Mutational study of a nanobody designed against a cytochrome c oxidase subunit

The target was a cytochrome c oxidase subunit from Neopterygii, or possibly one domain of it: MSETIEEKIKTYRTAPFDARFPNTNQTRNCYQNYLDFHRCNKALSSKGQDVAPCQWYQRVYKSLCPMGWVSKWDEQIENGNFPGKI

The starting binder was a nanobody (VHH): QVQLQESGGGLVQAGGSLRLSCTTSGFTSSRNGISWFRQAPGEEREFVGAINLIYKVEDYADSVKGRFTISRDNAKNTFYLQMNSLKTEDTAVYYCAKGGPGTMSRNPSSYAYWGQGTQVTVSS

Predicted complex (target, then binder):
């Protein structure tokens, strides 16, 4: 994939799923909260701060995102090939 | 079965060096990293340092920064704490700790898994 993170975010707004979730703002909100969870953890960890505040983003994306998307993204994080900028 | 085991503690002269090991088993996510804490008699557990391999960040307490370094074995089941320029104030029981995905905190209560500890004694 040669796409930038910003390009992937823009194309995500049209979401590969969602006959059951017609609101594209919820789909965009899902991905953004997933990114924000990991970015928050990284930023606070690098400053030696408690990451507990980042849990808000996790609670949000777990409520908004299809489990299949989260499972795939988690696998990509573990493998080091997640396309989002973290 | 998740387990952590520290080793490598002992007696060392001030100014000397020592390397601690933390052997991990039963973990499925090796990229989360490890944290090190220490506890002197009568004191609370004190953060020493942490590394998170998912986020590629390191954090060290100010008291050890520049002297201590955390690393990992290529086999990915052992983490090390390299301690250089040791001071008598570094005398403590050293613990390694591991939490869930994304966990990297200076607060001991954020960690679910702990080793039994290894004693480091720095004499003058």
């Amino acid at each position: 994939m040669s796409e930038t993170i910003e390009e992937k975010i823009k194309t995500y707004r049209t979401a590969p799923f969602d006959a059951r979730f017609p609101n594209t703002n919820q789909t965009r909100n899902c991905y953004q909260n997933y990114l924000d969870f990991h970015r928050c953890n990284k930023a606070l960890s690098s400053k030696g701060q408690d990451v507990a505040p980042c849990q808000w983003y996790q609670r949000v994306y777990k409520s908004l995102c299809p489990m299949g998307w989260v499972s795939k993204w988690d696998e990509q994080i573990e493998n080091g090939n997640f396309p989002g900028k973290i | 079965q998740v387990q952590l085991q520290e080793s490598g503690g002992g007696l060392v002269q001030a100014g000397g060096s020592l390397r601690l090991s933390c052997t991990t088993s039963g973990f499925t996510s090796s990229r989360n990293g490890i944290s090190w804490f220490r506890q002197a008699p009568g004191e609370e557990r004190e953060f020493v340092g942490a590394i998170n391999l998912i986020y590629k960040v390191e954090d060290y307490a100010d008291s050890v920064k520049g002297r201590f370094t955390i690393s990992r074995d290529n086999a990915k089941n052992t983490f090390y704490l390299q301690m250089n320029s040791l001071k008598t104030e570094d005398t403590a029981v050293y613990y390694c700790a591991k939490g869930g995905p994304g966990t990297m905190s200076r607060n001991p209560s954020s960690y679910a898994y702990w080793g039994q500890g290894t004693q480091v004694t720095v004499s003058s």

The site comprised the target's helical residues F37, H38, N41, K42, S45, S46, V51, D74, I77, E78 and N79, and its loop residues G48, G80 and I86. Numbering runs sequentially along each chain, without an antibody scheme. None of these nanobodies was made or assayed, and all structures and outcomes were computed. Each variant was built from, and compared with, the best design so far, called the working design.

The starting nanobody could not be placed reliably on the target, so its contacts were unknown. The first mutation, Y55R in CDR2, exchanged an aromatic ring for a positive charge. It was predicted to weaken binding, and no dependable pose emerged to explain why.

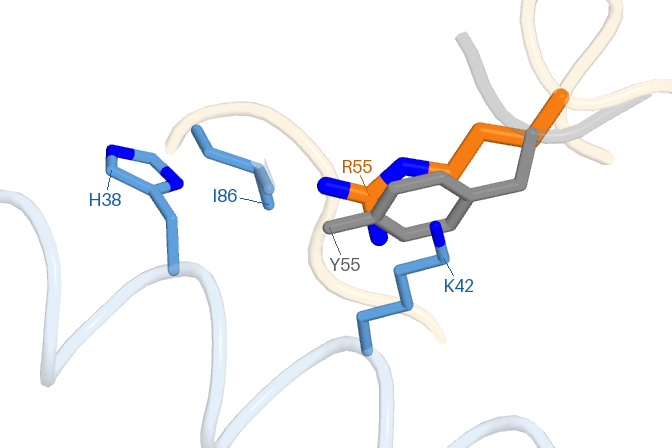
Y55R near target H38, K42 and I86, with the old binder overlaid on the new pose, the old side chain gray, the new one orange and target residues blue. Each close-up shows one of several predicted models, with close polar atoms joined by dashes; some don't hold up in repeat predictions, and the text doesn't count them.

Y55H was next combined with G102E, which put an acid into CDR3. The modelled interface deteriorated. With the placement still uncertain, neither mutation could be singled out.

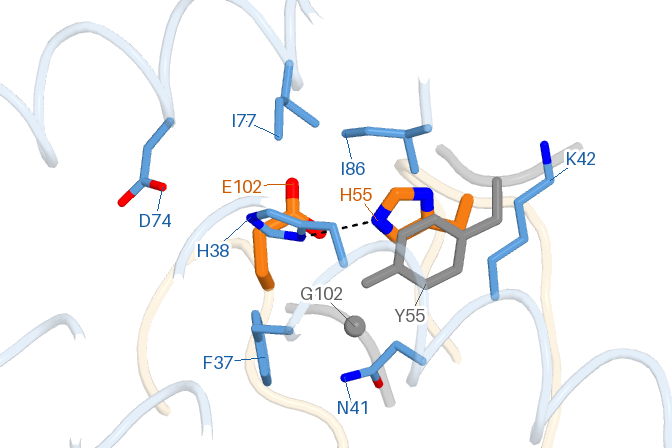
Y55H and G102E among target residues including H38, N41, D74 and I77.

V57T in CDR2 and M104H in CDR3 made two hydrophobic positions more polar. Predicted binding was essentially unchanged, and the pose remained unresolved.

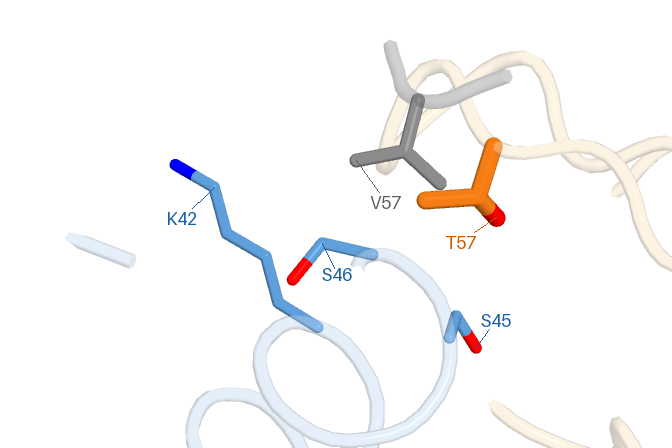
V57T beside target K42, S45 and S46.

Y55N and V57Q placed two amides in CDR2. This variant was less likely to bind, by the model, and again offered no trustworthy contacts to interpret.

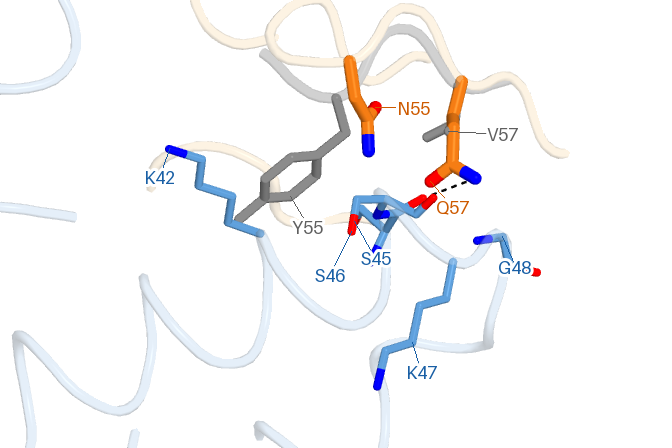
Y55N and V57Q near target K42 and S45 to G48, with the old binder overlaid on the new pose.

R106L removed a positive charge from CDR3. It made little difference to the prediction, and the starting sequence remained the working design.

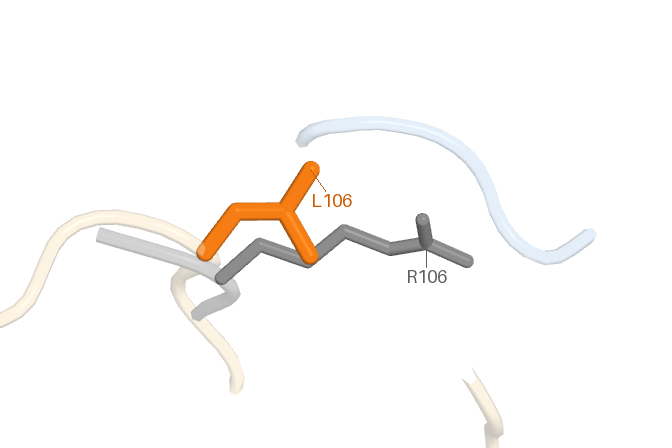
R106L, with the old binder overlaid on the new pose and no target residue near enough to draw.

G102F gave a CDR3 glycine, whose surroundings were undefined, a large aromatic side chain. It was predicted to strengthen binding and was carried forward. The nanobody now took a definite pose, with F102 against target H38, D74 and I77. The ring probably supplied an anchor by burying surface between two helical stretches.

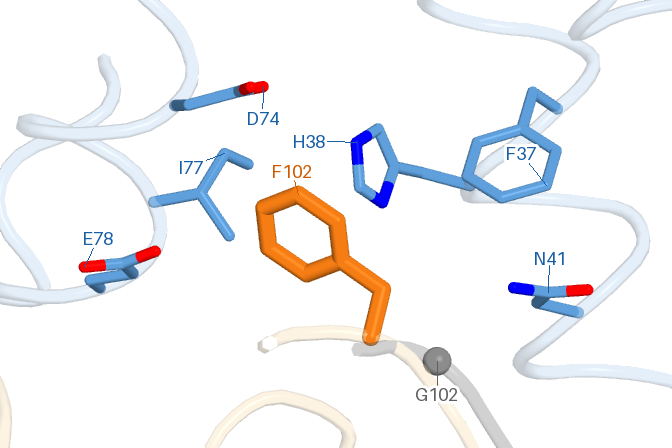
G102F among target residues including F37, H38, D74 and I77.

Y55R was then repeated in this background, where Y55 hydrogen-bonded to target H38 and N41 and lay against both, as well as K42. The result was a large predicted loss. The defined pose disappeared, plausibly because arginine lacked the ring's fit and brought a like charge close to target K42.

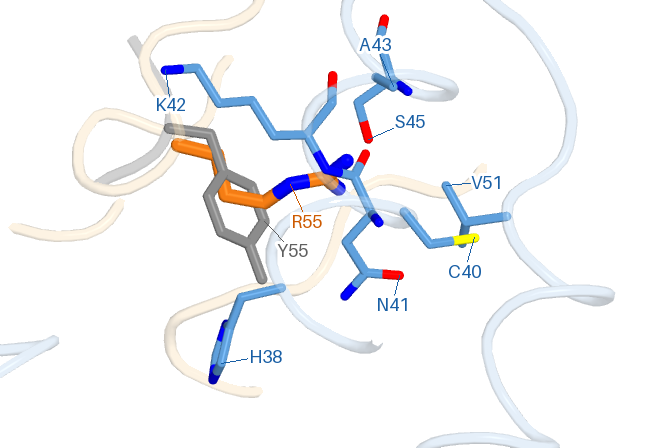
Y55R overlaid on the earlier design's pose, near target H38, N41 and K42.

S30K and N32Y altered two CDR1 residues that had no consistent contact with the target. The modelled interface improved, and both were kept. K30 only grazed target E78 and N79, and Y32 made no lasting contact. However, target E78 gained a hydrogen bond from binder S29 and a backbone-to-backbone bond with binder R31, while packing was lost between R31 and target N79 and between binder I54 and target E78. The pair may have worked by repositioning the loop.

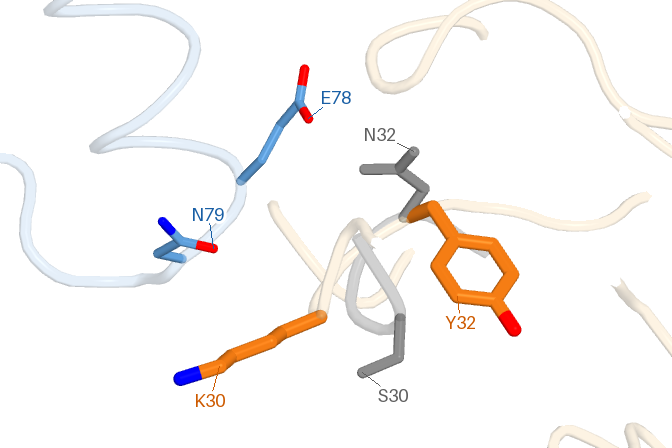
S30K and N32Y with target E78 and N79.

R31K was paired with K56E in CDR2. Besides its backbone bond, R31 touched target G80, whereas K56 had no steady partner. The modelled interaction got stronger, and this became the working design. K31 preserved the old contacts and added packing against target E78, while E56 stayed unengaged. Either a better fit of lysine or the altered charge could have contributed.

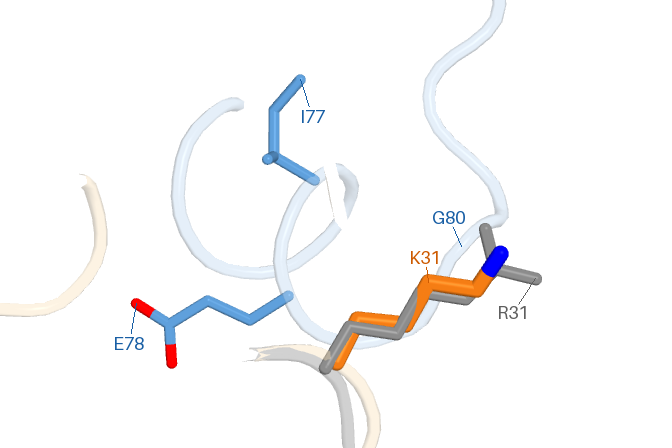
R31K beside target I77, E78 and G80.

K30R and V57Y came next. By now K30 shared a backbone bond with target E78 and rested on N79, and V57 touched target S46. Together the mutations were predicted to weaken binding. R30 retained its contacts and added a hydrogen bond to the backbone of target N79, while Y57 lay against target S45 instead of S46. These contacts did not explain the loss.

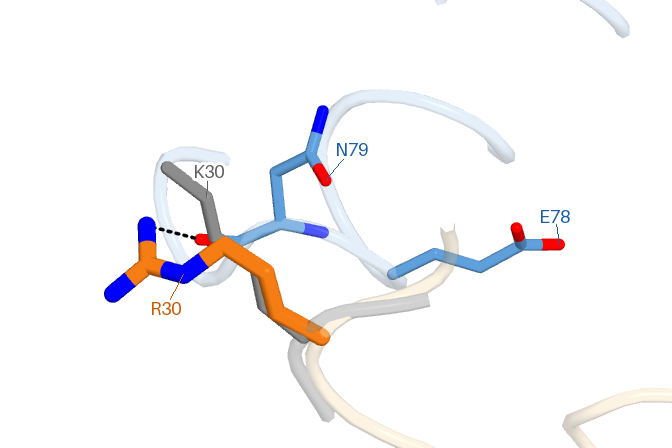
K30R beside target E78 and N79.

In CDR3, G100P replaced a glycine without steady contacts, and M104T shortened a side chain that touched target S45. The pair gave a predicted gain and was retained. Neither new residue consistently met the target, but binder V57, F102 and T103 gained packing against target S45, E78 and V51, respectively. Proline may have stiffened the loop, or threonine may have left room for its neighbours.

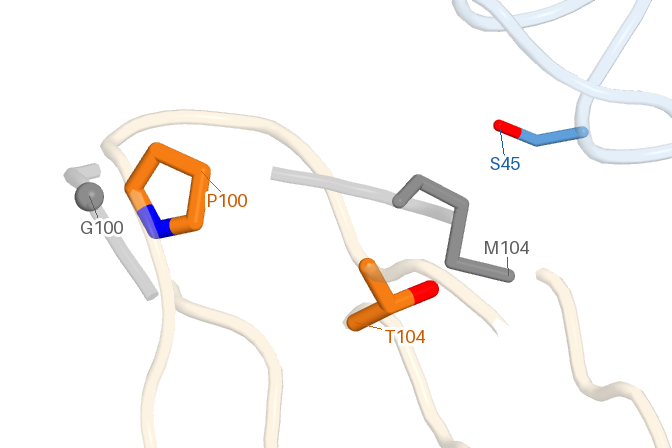
G100P and M104T with target S45.

Y32N and E56K restored two starting residues at positions that made no regular target contact. The modelled interface deteriorated sharply. The restored residues were equally unengaged, yet binder K30 and K31 lost their backbone bonds to target E78, and K31 left target G80. At least one of Y32 and E56 therefore seemed to support CDR1 indirectly.

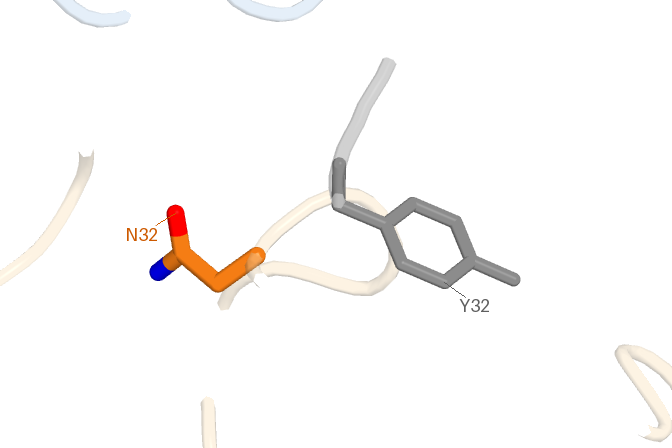
Y32N, with no target residue near enough to draw.

K30H and F102H changed the lysine at target E78 and N79 and the ring nestled among target F37, H38, D74, I77 and E78. By the model, this variant was far less likely to bind. H30 kept only its backbone bond, and H102 touched only F37. Binder Y55 lost its hydrogen bond to target N41, and V57 and T103 lost some packing, although T104 reached target S45. A smaller, more polar ring at 102 was a likely cause, but was not tested alone.

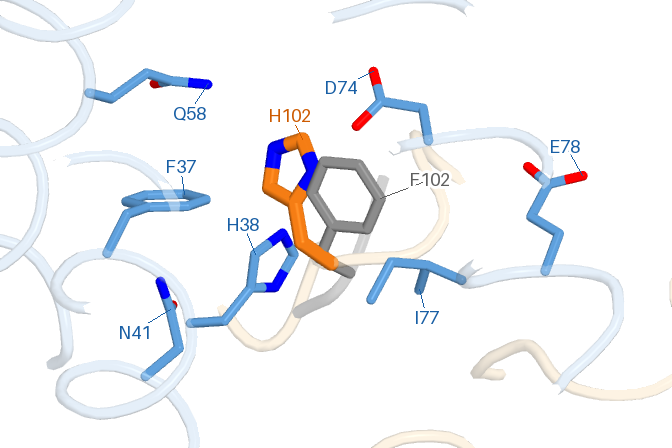
F102H among target residues including F37, H38, D74 and I77.

T103V swapped a hydroxyl for a methyl group on a CDR3 residue touching target V51. Predicted binding stayed about level, and the mutation was not adopted. Valine made the same contact, suggesting that the hydroxyl mattered little in this background.

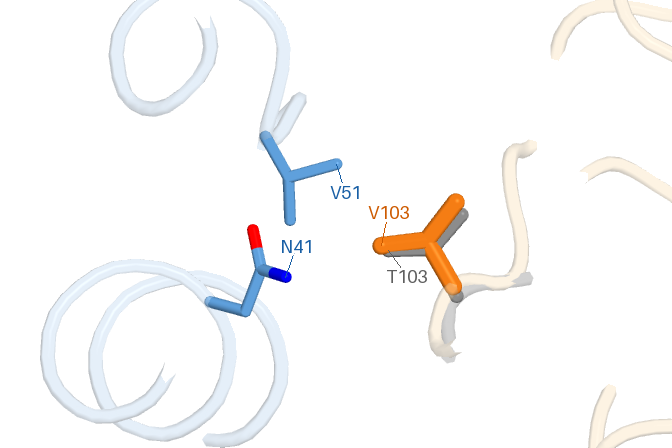
T103V with target N41 and V51.

S29Y and Y55Q replaced two hydrogen-bonding residues, the serine at target E78 and the tyrosine at target H38 and N41, which also touched K42 and I86. A large predicted loss followed, and the nanobody could no longer be placed with confidence. Crowding at 29, removal of the ring at 55, or both could have been responsible.

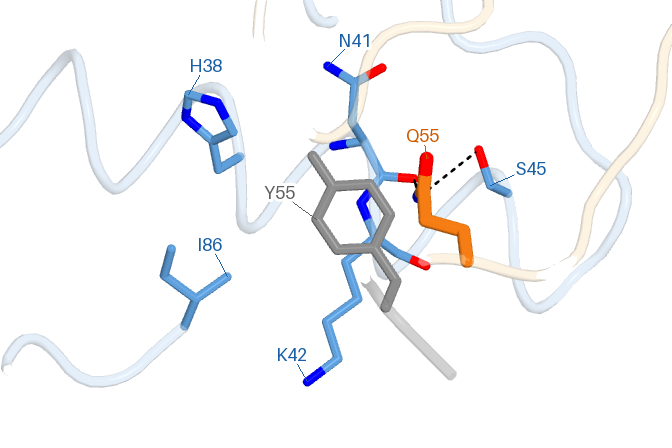
Y55Q with target H38, N41, K42, S45 and I86.

F102Y added a hydroxyl to the ring lying among target F37, H38, D74, I77 and E78. The modelled interaction got weaker. Y102 formed a hydrogen bond to D74 but no longer packed against D74 or E78. The new bond apparently did not repay the lost packing and the cost of burying a polar group.

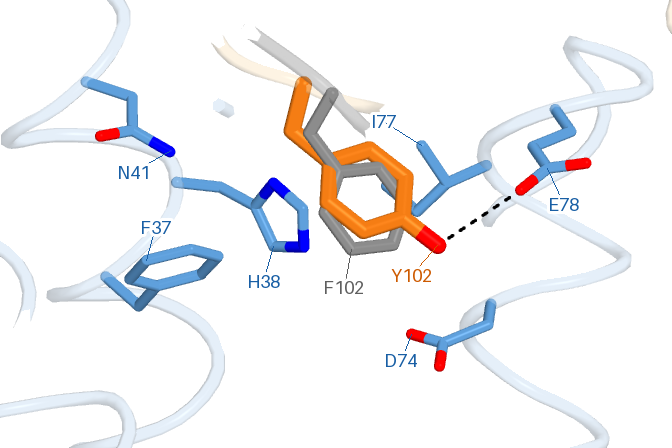
F102Y among target residues including F37, H38, D74 and E78.

K30R and K31R lengthened the two lysines that held target E78 through their backbones and touched N79 and G80. The pair was predicted to weaken binding. Both arginines reproduced the lysines' contacts, which left the difference unexplained.

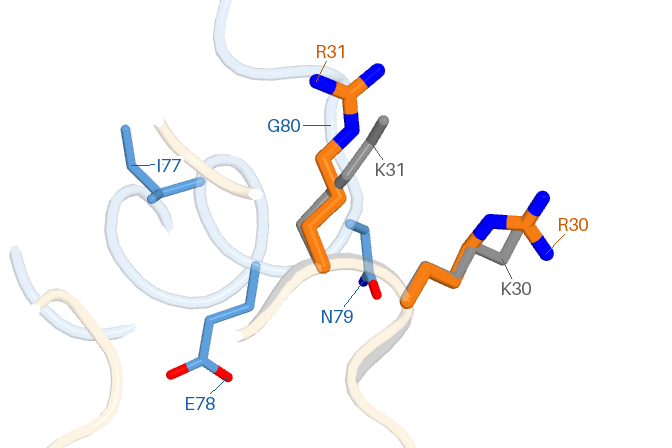
K30R and K31R beside target I77 to G80.

V57P put proline in place of the valine resting on target S45 and S46. The modelled interaction became much weaker, and no reliable pose remained. Proline lacks a backbone NH and restricts the chain's geometry, so it may have distorted CDR2.

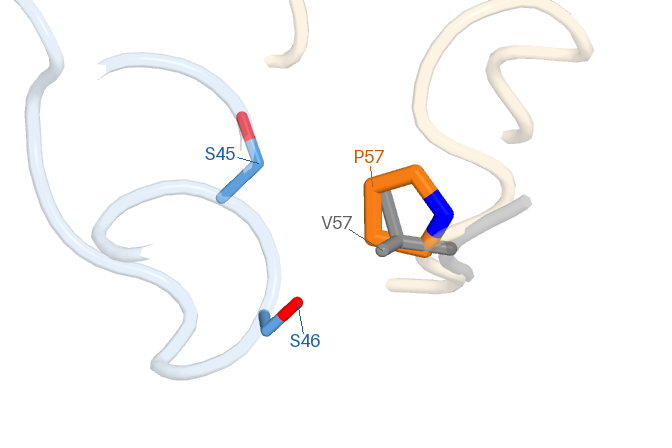
V57P overlaid on the earlier design's pose, near target S45 and S46.

V57Y, now on its own, replaced the same valine at target S45 and S46. The modelled interface improved, and the mutation was kept. Y57 covered both serines and hydrogen-bonded to S45, a combination that probably suited this small polar patch. Binder T103 shifted from target V51 to N41, and binder R106 reached target G48. The result cast suspicion on K30R in the earlier pairing, although the background had also changed.

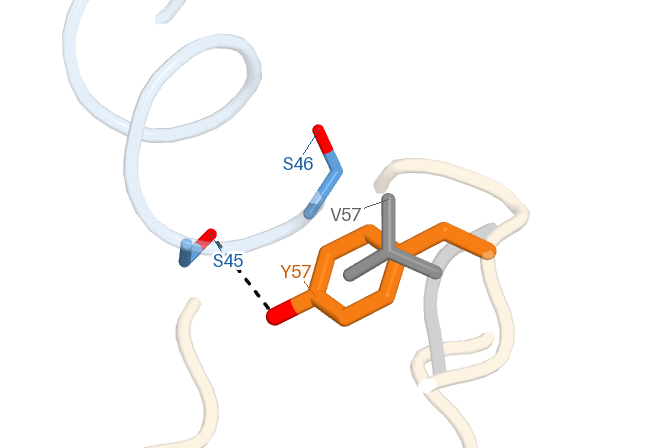
V57Y beside target S45 and S46.

This variant was the best overall, with a confidently modelled interface and a large predicted gain over the start. It carried S30K, R31K, N32Y, K56E, V57Y, G100P, G102F and M104T, giving the sequence: QVQLQESGGGLVQAGGSLRLSCTTSGFTSKKYGISWFRQAPGEEREFVGAINLIYEYEDYADSVKGRFTISRDNAKNTFYLQMNSLKTEDTAVYYCAKGPPFTTSRNPSSYAYWGQGTQVTVSS

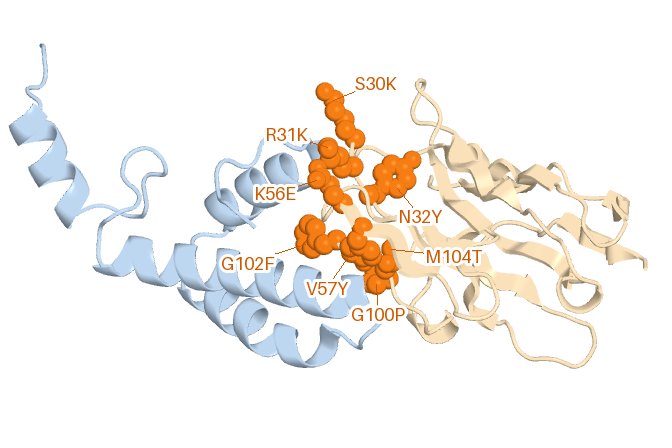
The final complex, with the target pale blue, the binder pale orange and side chains that differ from the start as orange spheres.

The predictions favored a binder with three aromatic side chains on the target's helices. Phenylalanine at 102 covered target F37, H38, D74, I77 and E78. Tyrosines combined packing with hydrogen bonds, at 55 to target H38 and N41 and at 57 to target S45. In CDR1, the favored arrangement held target E78 through a small serine at 29 and the backbones of lysines at 30 and 31. Binder I54, T103 and R106 added packing. Y32, E56, P100 and T104 made no steady contact and may have shaped the loops, though each arrived with a second mutation.

The predictions disfavored more polar rings at 102, proline at 57, the joint reversal of Y32 and E56, and every variant that replaced Y55. Arginine at 30 also appeared only in variants with predicted losses, but was never tested alone. An extra hydrogen bond did not by itself ensure a predicted gain, and the model preferred designs that preserved both the aromatic packing and the CDR1 backbone bonds.